Fitting a nanobody to a Streptomyces peptidoglycan-binding protein

The site on this Streptomyces peptidoglycan-binding protein poses a problem of mixed chemistry. A helix presents nonpolar side chains among charged ones, and the neighbouring loop exposes backbone groups around a pair of glycines. A binder has to cover the nonpolar surface without burying polar groups that lack partners.

The target sequence is: MVNDSLMPGVPSPPPRQVGSPAPDVPDSPLPEIPGTGVLRQGDSGHGVYELQVRLLQVPNVYDGGAIDGRYGTELRAAVARFQEWYGIRGDETGVYGDNTRHALMLRTK

The starting nanobody is: AVQLQASGGGFVQPGGSLRLSCAASGFTSSNSIMGWFRQAPGKEREFVSSIFLSTGRANYADSVKGRFTISRDNSKNTVYLQMNSLRAEDTATYYCAKFVFDSSGPLEIYWGQGTQVTVSS

Computed backbone of the complex, before any changes:
Amino acid sequence: MVNDSLMPGVPSPPPRQVGSPAPDVPDSPLPEIPGTGVLRQGDSGHGVYELQVRLLQVPNVYDGGAIDGRYGTELRAAVARFQEWYGIRGDETGVYGDNTRHALMLRTK
Amino acid sequence: AVQLQASGGGFVQPGGSLRLSCAASGFTSSNSIMGWFRQAPGKEREFVSSIFLSTGRANYADSVKGRFTISRDNSKNTVYLQMNSLRAEDTATYYCAKFVFDSSGPLEIYWGQGTQVTVSS
């Protein structure tokens, strides 16, 4: 059951904050995005922030990319570019599935 | 205690310049990403710029490319945002953020207090 919301809140000095879909996720087993954490155009939230931050670490894949927690057209293109350039198979083009996540985590910190 | 302290905002006329600073303390390494976000009243927070602390590689939102420059000084644990050719639409509260994780751990996002930038005639 997701009770997190993606609200771009006005930040105050938070000691520590994990991002949010309408708002913030933890990875509860019930569905708005089925259990594996596949992310695609239209999604938003903490997983999308993590994807964006990690893709920025891969040269020339997401240059100039926003860290806004939203899976838009630019992020979809970056994921497709990453998949093509690194020979990643098994996921739909432009969709951040398990194979793309694994490959990205091997190459980022 | 982990802290991000943003400063350098102010009132400026269109076409003017400001330089924001964000000092980080209590963090363990320079191997992370820091960035600037902004929020105008009644609008969603939006990404402005980010920089890799290890390499100095920078990224910018399209709306600020060519006008804003992010830089770092790792010896002071500080990032800067030089804002030139300011426009009324740049008026917002500017927040710095630090994104921390390792390849096996969860993302941690730390936010600083905002600093106000007002661009008006």
């Amino acid at each position: 059951m997701v009770n997190d919301s993606l609200m771009p809140g006005v930040p105050s000095p938070p000691p520590r904050q994990v991002g949010s879909p309408a708002p913030d996720v933890p990875d509860s087993p019930l569905p708005e995005i089925p259990g594996t954490g596949v992310l695609r155009q239209g999604d938003s939230g903490h997983g999308v922030y993590e994807l964006q931050v990690r893709l920025l670490q891969v040269p020339n894949v997401y240059d100039g990319g926003a860290i806004d927690g939203r899976y838009g057209t630019e992020l979809r293109a970056a994921v497709a570019r990453f998949q093509e350039w690194y020979g990643i198979r098994g996921d739909e083009t432009g969709v951040y599935g398990d194979n793309t996540r694994h490959a990205l985590m091997l190459r980022t910190k | 205690a982990v802290q991000l302290q943003a400063s350098g905002g102010g009132f400026v006329q269109p076409g003017g310049s400001l330089r924001l600073s964000c000092a980080a303390s209590g963090f363990t390494s320079s191997n992370s990403i820091m960035g600037w976000f902004r929020q105008a009243p009644g609008k969603e927070r939006e990404f402005v710029s980010s920089i890799f602390l290890s390499t100095g590689r920078a990224n910018y939102a399209d709306s600020v490319k060519g006008r804003f420059t992010i830089s770092r000084d790792n010896s002071k644990n500080t990032v800067y945002l030089q804002m030139n050719s300011l426009r009324a639409e740049d008026t917002a509260t500017y927040y710095c953020a630090k994104f921390v994780f390792d390849s096996s751990g969860p993302l941690e996002i730390y936010w600083g207090q905002g600093t106000q930038v007002t661009v008006s005639s």

All structures and changes in affinity described here are computed, and none has been measured. Residues are numbered sequentially along each chain, without an antibody numbering scheme.

In the starting model, the binder's CDR3 residues F99, F101, L107 and I109 lie along the target's helical stretch from H46 to Q57. CDR2 reaches target L56, Q57 and G64, while framework residues F37 and F47 cover target I67, and binder E44 forms a salt bridge with target R70. Each variant is built from and compared with the reference, the best design so far, which is initially this starting nanobody.

Variant 1. L107Y gives a much lower predicted affinity. In the reference, this CDR3 leucine rests against target H46, Y49 and E50, on neighbouring turns of the helix. The tyrosine variant cannot be placed reliably, so its contacts are unknown. A long, rigid ring ending in a hydroxyl may fit poorly where a compact aliphatic group sat.

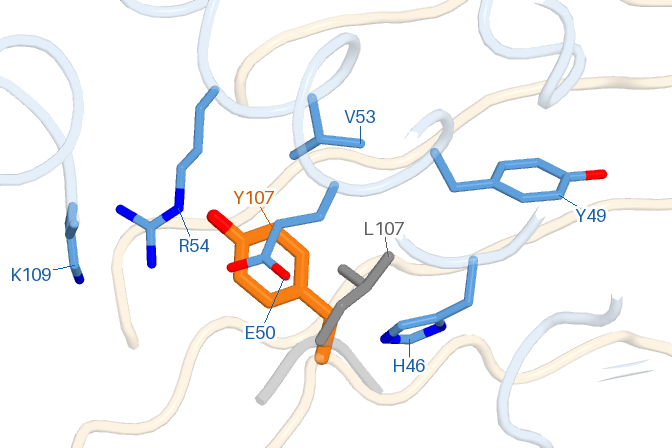
L107Y is laid onto the reference pose, with the old side chain in gray, the new one in orange and target residues, including H46, Y49 and E50, in blue. These views use one predicted model apiece and draw its polar contacts as dashes; the text counts only contacts that most of the models share.

Variant 2. With L107P, predicted affinity is much lower, and again no dependable binding pose emerges. Proline is nonpolar, but it lacks leucine's reach toward target H46, Y49 and E50, and its ring restricts the backbone. Either property could unsettle CDR3, and leucine is retained.

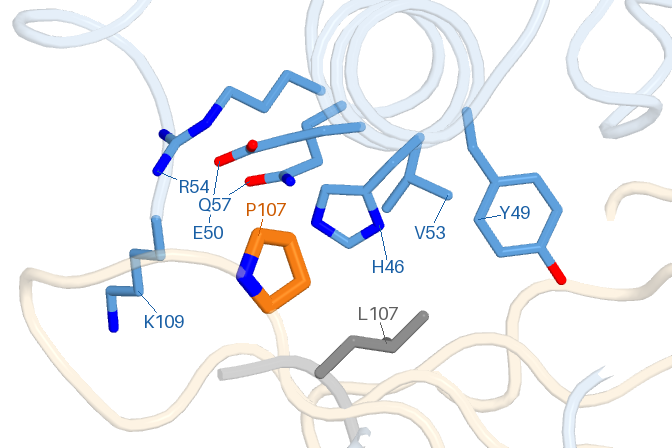
L107P is shown with target residues including H46, Y49, E50 and V53.

Variant 3. F101L raises predicted affinity. The CDR3 phenylalanine lay against target V53, Q57 and K109, whereas leucine, in a shifted pose, meets E50, R54 and K109. Binder I33 also gains contact with target I67, and backbone hydrogen bonds link binder R45 to target R70 and binder L107 to target E50. The smaller side chain plausibly lets the loop settle against the aliphatic stems of the charged residues. This variant becomes the reference.

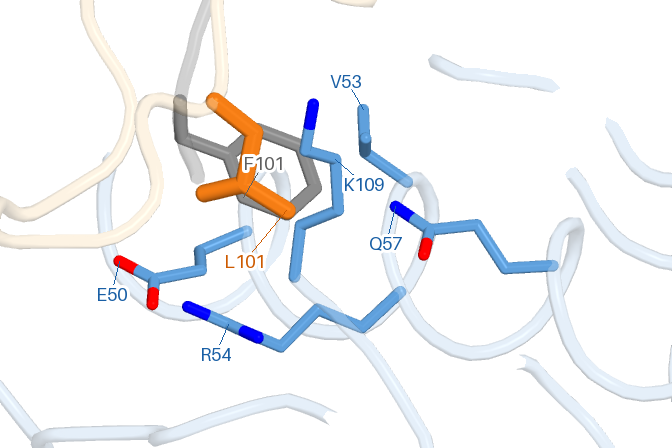
F101L is shown near target E50, V53, R54, Q57 and K109, with the old binder laid onto the new pose.

Variant 4. N31Y, in CDR1, lowers predicted affinity. Asparagine only grazes target K109, while tyrosine lies firmly against it. However, the binder moves, and its L101 trades contact with target K109 for V53. The ring may be taking over a surface that L101 already covered, at some cost to the overall fit. N31 stays.

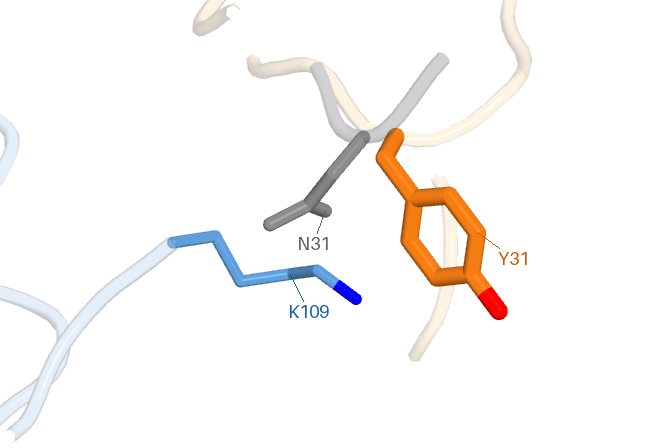
N31Y is shown beside target K109, with the old binder laid onto the new pose.

Variant 5. Predicted affinity is much lower with I109T. The binder's isoleucine, late in CDR3, covers the rings of target H46 and Y49, and with threonine the model finds no convincing placement. Threonine keeps the branched shape but is shorter and carries a hydroxyl, which suggests that these rings need a larger nonpolar partner.

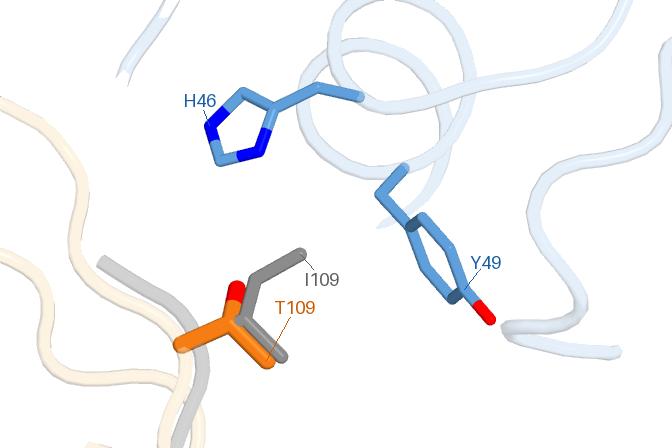
I109T is laid onto the reference pose beside target H46 and Y49.

Variant 6. N59S/P106K gives a higher predicted affinity. In CDR2, residue 59 stays against target G64, but its hydrogen bond moves from the backbone of G64 to that of G65. In CDR3, proline had brushed target E50, and lysine finds no lasting partner. As the pose adjusts, binder L101 reaches target V53 and binder G105 makes a backbone hydrogen bond to target R54, while the hydrogen bonds gained in variant 3 disappear. This comparison cannot divide the credit between the substitutions, and both pass into the reference.

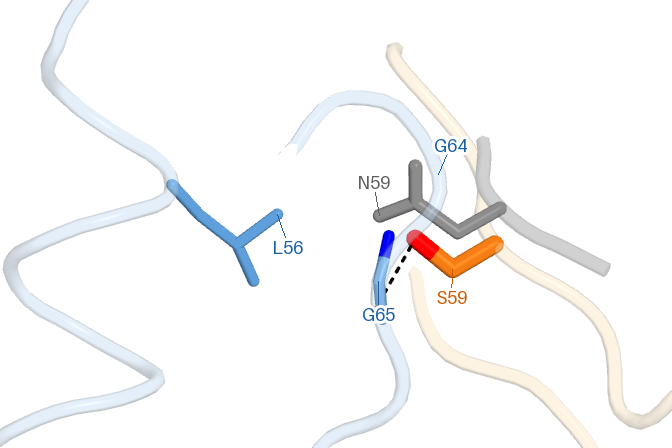
N59S is shown with target L56, G64 and G65.

Variant 7. For F99M/K106I, predicted affinity is much lower. The binder's F99 spans target Y49 and V53 on the helix and I67 on the loop, whereas methionine keeps only I67. Isoleucine at 106 adds just a glancing contact with target E50. Losing the aromatic bridge between helix and loop is a likely cause, although neither substitution is tested alone. Both are discarded.

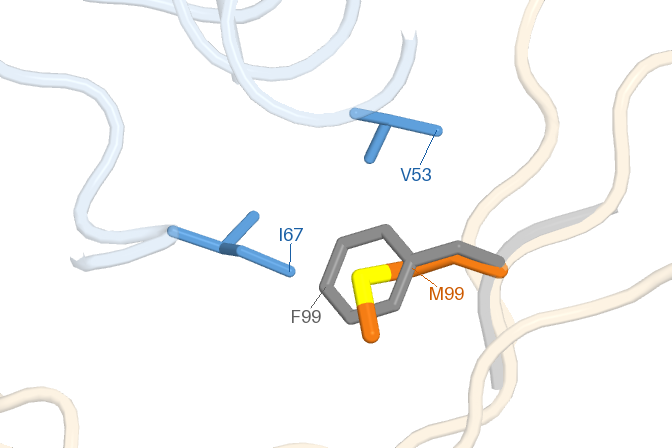
F99M is shown with target V53 and I67, with the old binder laid onto the new pose.

Variant 8. L107Y, now made in the updated reference, leaves predicted affinity much lower. Here leucine contacts target H46, Y49, E50 and V53, and makes a backbone hydrogen bond to H46. The tyrosine variant has no well-defined pose, so the substitutions adopted at binder positions 101 and 106 apparently do not help the loop accept a ring here.

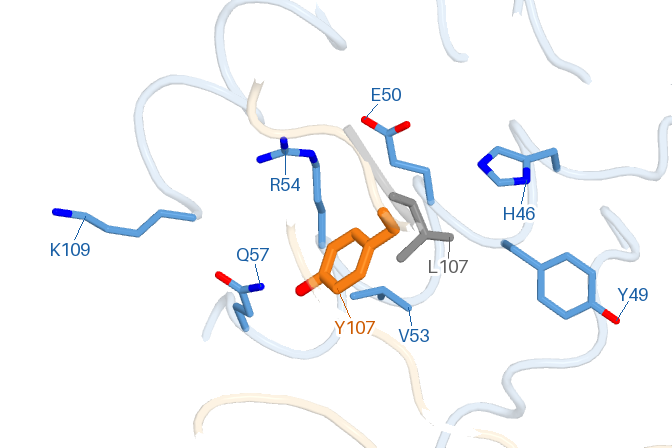
L107Y is laid onto the reference pose among target residues including H46, Y49, E50 and V53.

Variant 9. S59Y results in a lower predicted affinity. Tyrosine keeps contact with target G64 and extends to L56, but gives up serine's hydrogen bond to the G65 backbone. Binder R57 also loses its hydrogen bond to the backbone of target L56, though binder R45 regains its backbone bond with target R70. The added nonpolar contact seems not to repay the polar contacts lost by CDR2, and serine remains.

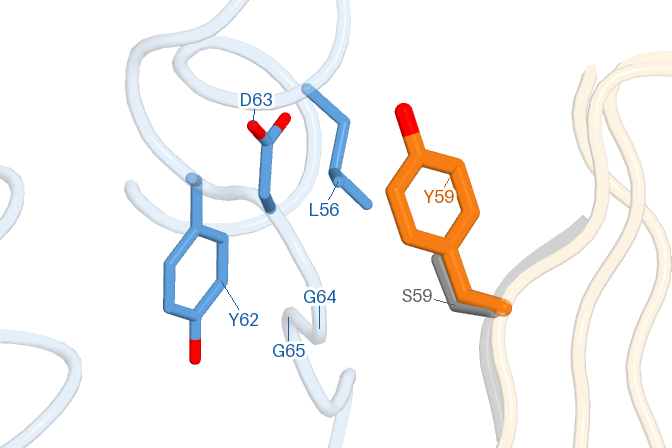
S59Y is shown near target L56, G64 and G65, with the old binder laid onto the new pose.

Variant 10. Predicted affinity is higher with F52Q. This CDR2 phenylalanine touched target L56 and Q57, and glutamine retains only L56, which binder I33 now reaches as well. Binder F37 loses contact with target I67, and binder R57 loses its bond to the L56 backbone. These contacts do not readily explain the gain, though a flexible polar side chain may suit this spot better than a rigid ring. Q52 joins the reference.

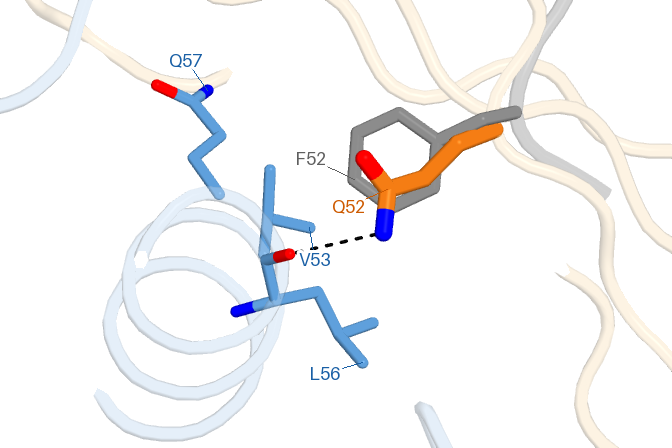
F52Q is shown with target V53, L56 and Q57.

Variant 11. G105L/L107P makes predicted affinity much lower. In the reference, binder G105 forms a backbone hydrogen bond to target R54, and binder L107 forms one to H46 while lying along the helix. The variant yields no trustworthy pose. Removing glycine and adding proline both restrict the shapes open to CDR3, but L107P was damaging alone in variant 2, so the effect of G105L is unresolved.

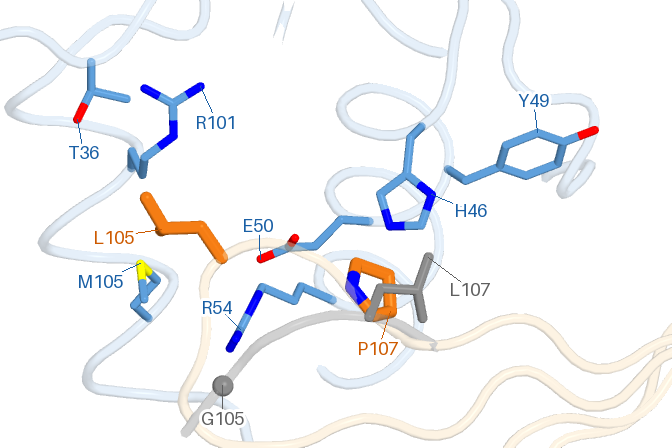
G105L/L107P is laid onto the reference pose near target residues including H46, Y49, E50 and R54.

Variant 12. L107P alone gives a much lower predicted affinity. Even with G105 intact, the model cannot seat the binder with any certainty. Proline is therefore sufficient for a large loss in this background too, probably because it cannot reproduce leucine's fit against target H46, Y49, E50 and V53.

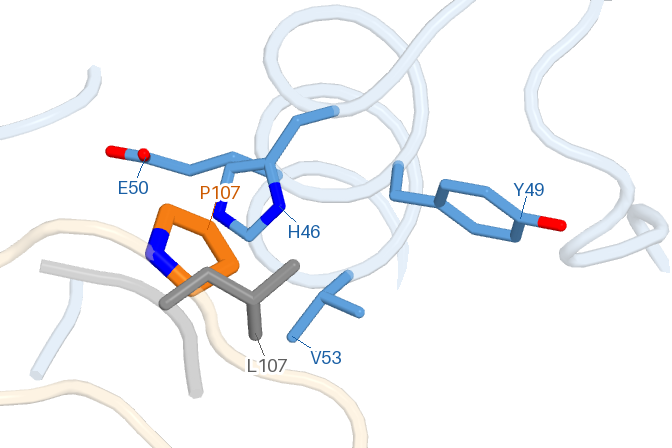
L107P is laid onto the reference pose beside target H46, Y49, E50 and V53.

Variant 13. With L107K, predicted affinity falls far below that of the reference. Lysine could in principle pair with target E50, one of leucine's neighbours, but no reliable pose supports such a salt bridge. Together with the tyrosine and proline results, this suggests that the surface around target Y49 and V53 selects for both the shape and the nonpolar character of leucine.

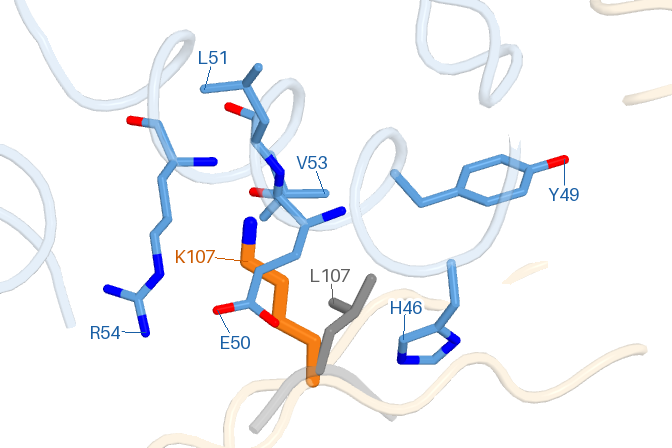
L107K is laid onto the reference pose near target residues including H46, Y49, E50 and V53.

Variant 14. I109T, repeated in the current reference, gives a much lower predicted affinity. This time a pose is available to inspect. Threonine fails to maintain isoleucine's contacts with target H46 and Y49, the binder shifts, and its Q52 leaves target L56. The loss thus appears to spread from CDR3 to CDR2, as though binder I109 helps set the orientation of the whole domain.

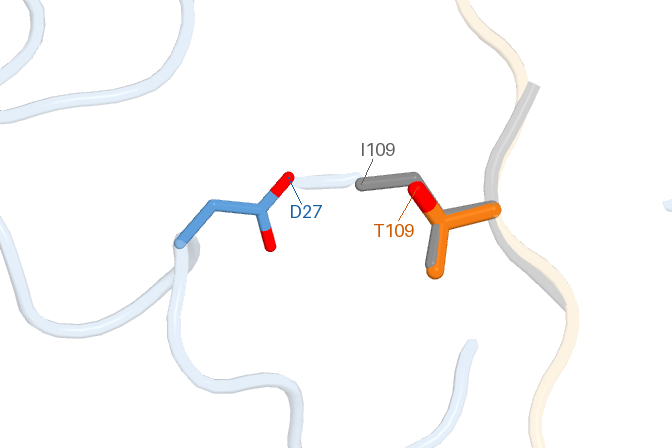
I109T is shown with target D27, with the old binder laid onto the new pose.

Variant 15. S50Y/L101H lowers predicted affinity. In CDR2, serine scarcely reaches target I67, whereas tyrosine contacts L56, G65, A66 and I67 and hydrogen bonds to the G65 backbone. Histidine at 101 keeps target R54 and bonds to E50, but releases V53 and K109. In the altered pose, binder L107 gains a backbone hydrogen bond to E50, while binder I33 loses V53 and L56 and binder Q52 loses L56. The lost nonpolar cover on the helix may outweigh the additions, but neither substitution can be blamed individually.

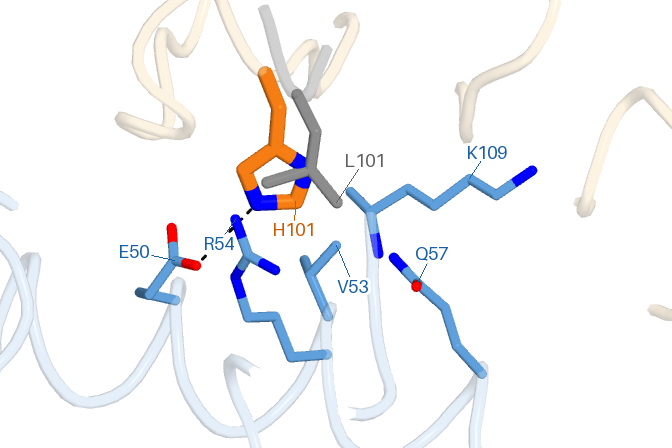
L101H is shown near target E50, V53, R54, Q57 and K109, with the old binder laid onto the new pose.

Variant 16. N31S leaves predicted affinity essentially unchanged. Serine, like asparagine, only skims target K109, although the pose shifts and binder F37 returns to target I67. Either small polar residue seems acceptable at this peripheral position, unlike the bulky tyrosine of variant 4. The reference keeps N31.

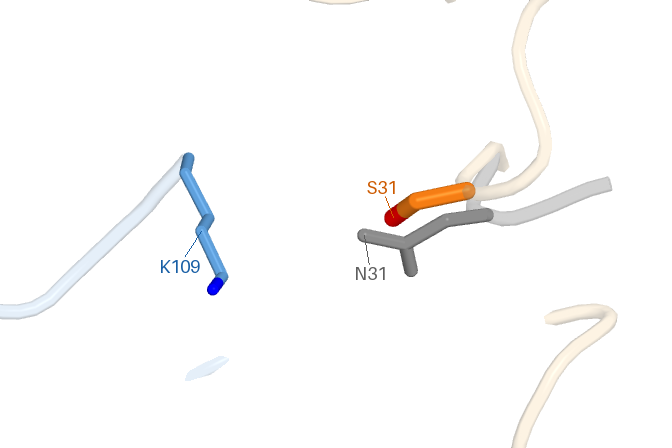
N31S is shown beside target K109, with the old binder laid onto the new pose.

Variant 17. S59N, which restores the starting residue, gives a much lower predicted affinity. Asparagine still contacts target G64 and bonds to the G65 backbone, and it also lies against G65, so the local contacts do not account for the loss. The pose does move, separating binder Q52 from target L56. Serine may allow the hydrogen bond at a spacing that suits the rest of CDR2. The reversal supports a role for N59S in variant 6, while the contribution of P106K remains unknown.

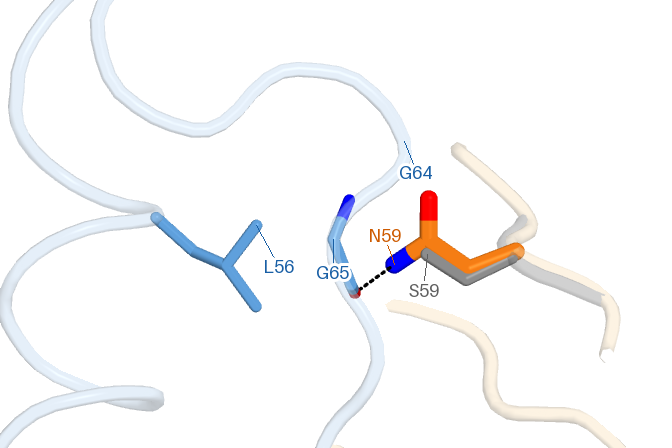
S59N is shown with target L56, G64 and G65, with the old binder laid onto the new pose.

The best design overall is variant 10, which carries F52Q/N59S/F101L/P106K. Its predicted affinity is much higher than that of the starting nanobody, and its interface is modelled with confidence.

Its sequence is: AVQLQASGGGFVQPGGSLRLSCAASGFTSSNSIMGWFRQAPGKEREFVSSIQLSTGRASYADSVKGRFTISRDNSKNTVYLQMNSLRAEDTATYYCAKFVLDSSGKLEIYWGQGTQVTVSS

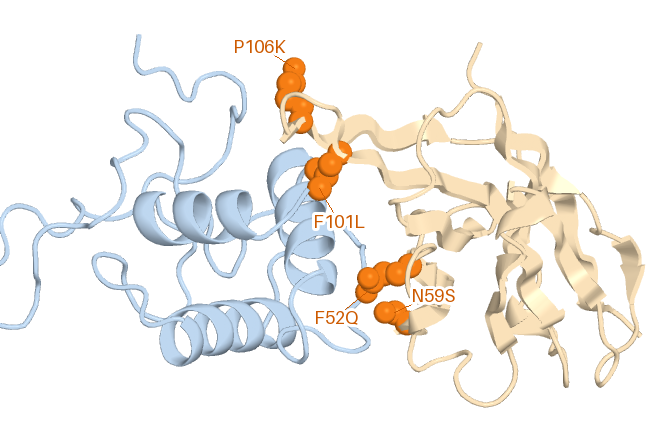
The final complex is shown with the target in pale blue, the binder in pale orange and the side chains that differ from the start as orange spheres.

Against this target, the predictions favor a binder that covers the helix with closely fitting nonpolar side chains from CDR3. Leucine at 107 and isoleucine at 109 cover target H46 and Y49, and phenylalanine at 99 links target Y49 and V53 to I67. Leucine is preferred to phenylalanine at 101, beside target V53, R54 and K109. Binder I33 and F47 extend the nonpolar surface, while binder G105 bonds through its backbone to target R54 and binder E44 pairs with target R70, although none of these positions is varied alone.

In CDR2, the predictions favor polar residues: glutamine at 52 beside target L56, and serine at 59 against the backbone of target G64 and G65. They disfavor tyrosine, proline or lysine at binder position 107, threonine at 109, asparagine or tyrosine at 59, and tyrosine at 31, where a small polar residue suffices. A larger side chain that gains contacts locally can disturb others across the site, so the designs with the highest predicted affinity are those that keep the helix covered and the adjoining loop engaged in the same pose.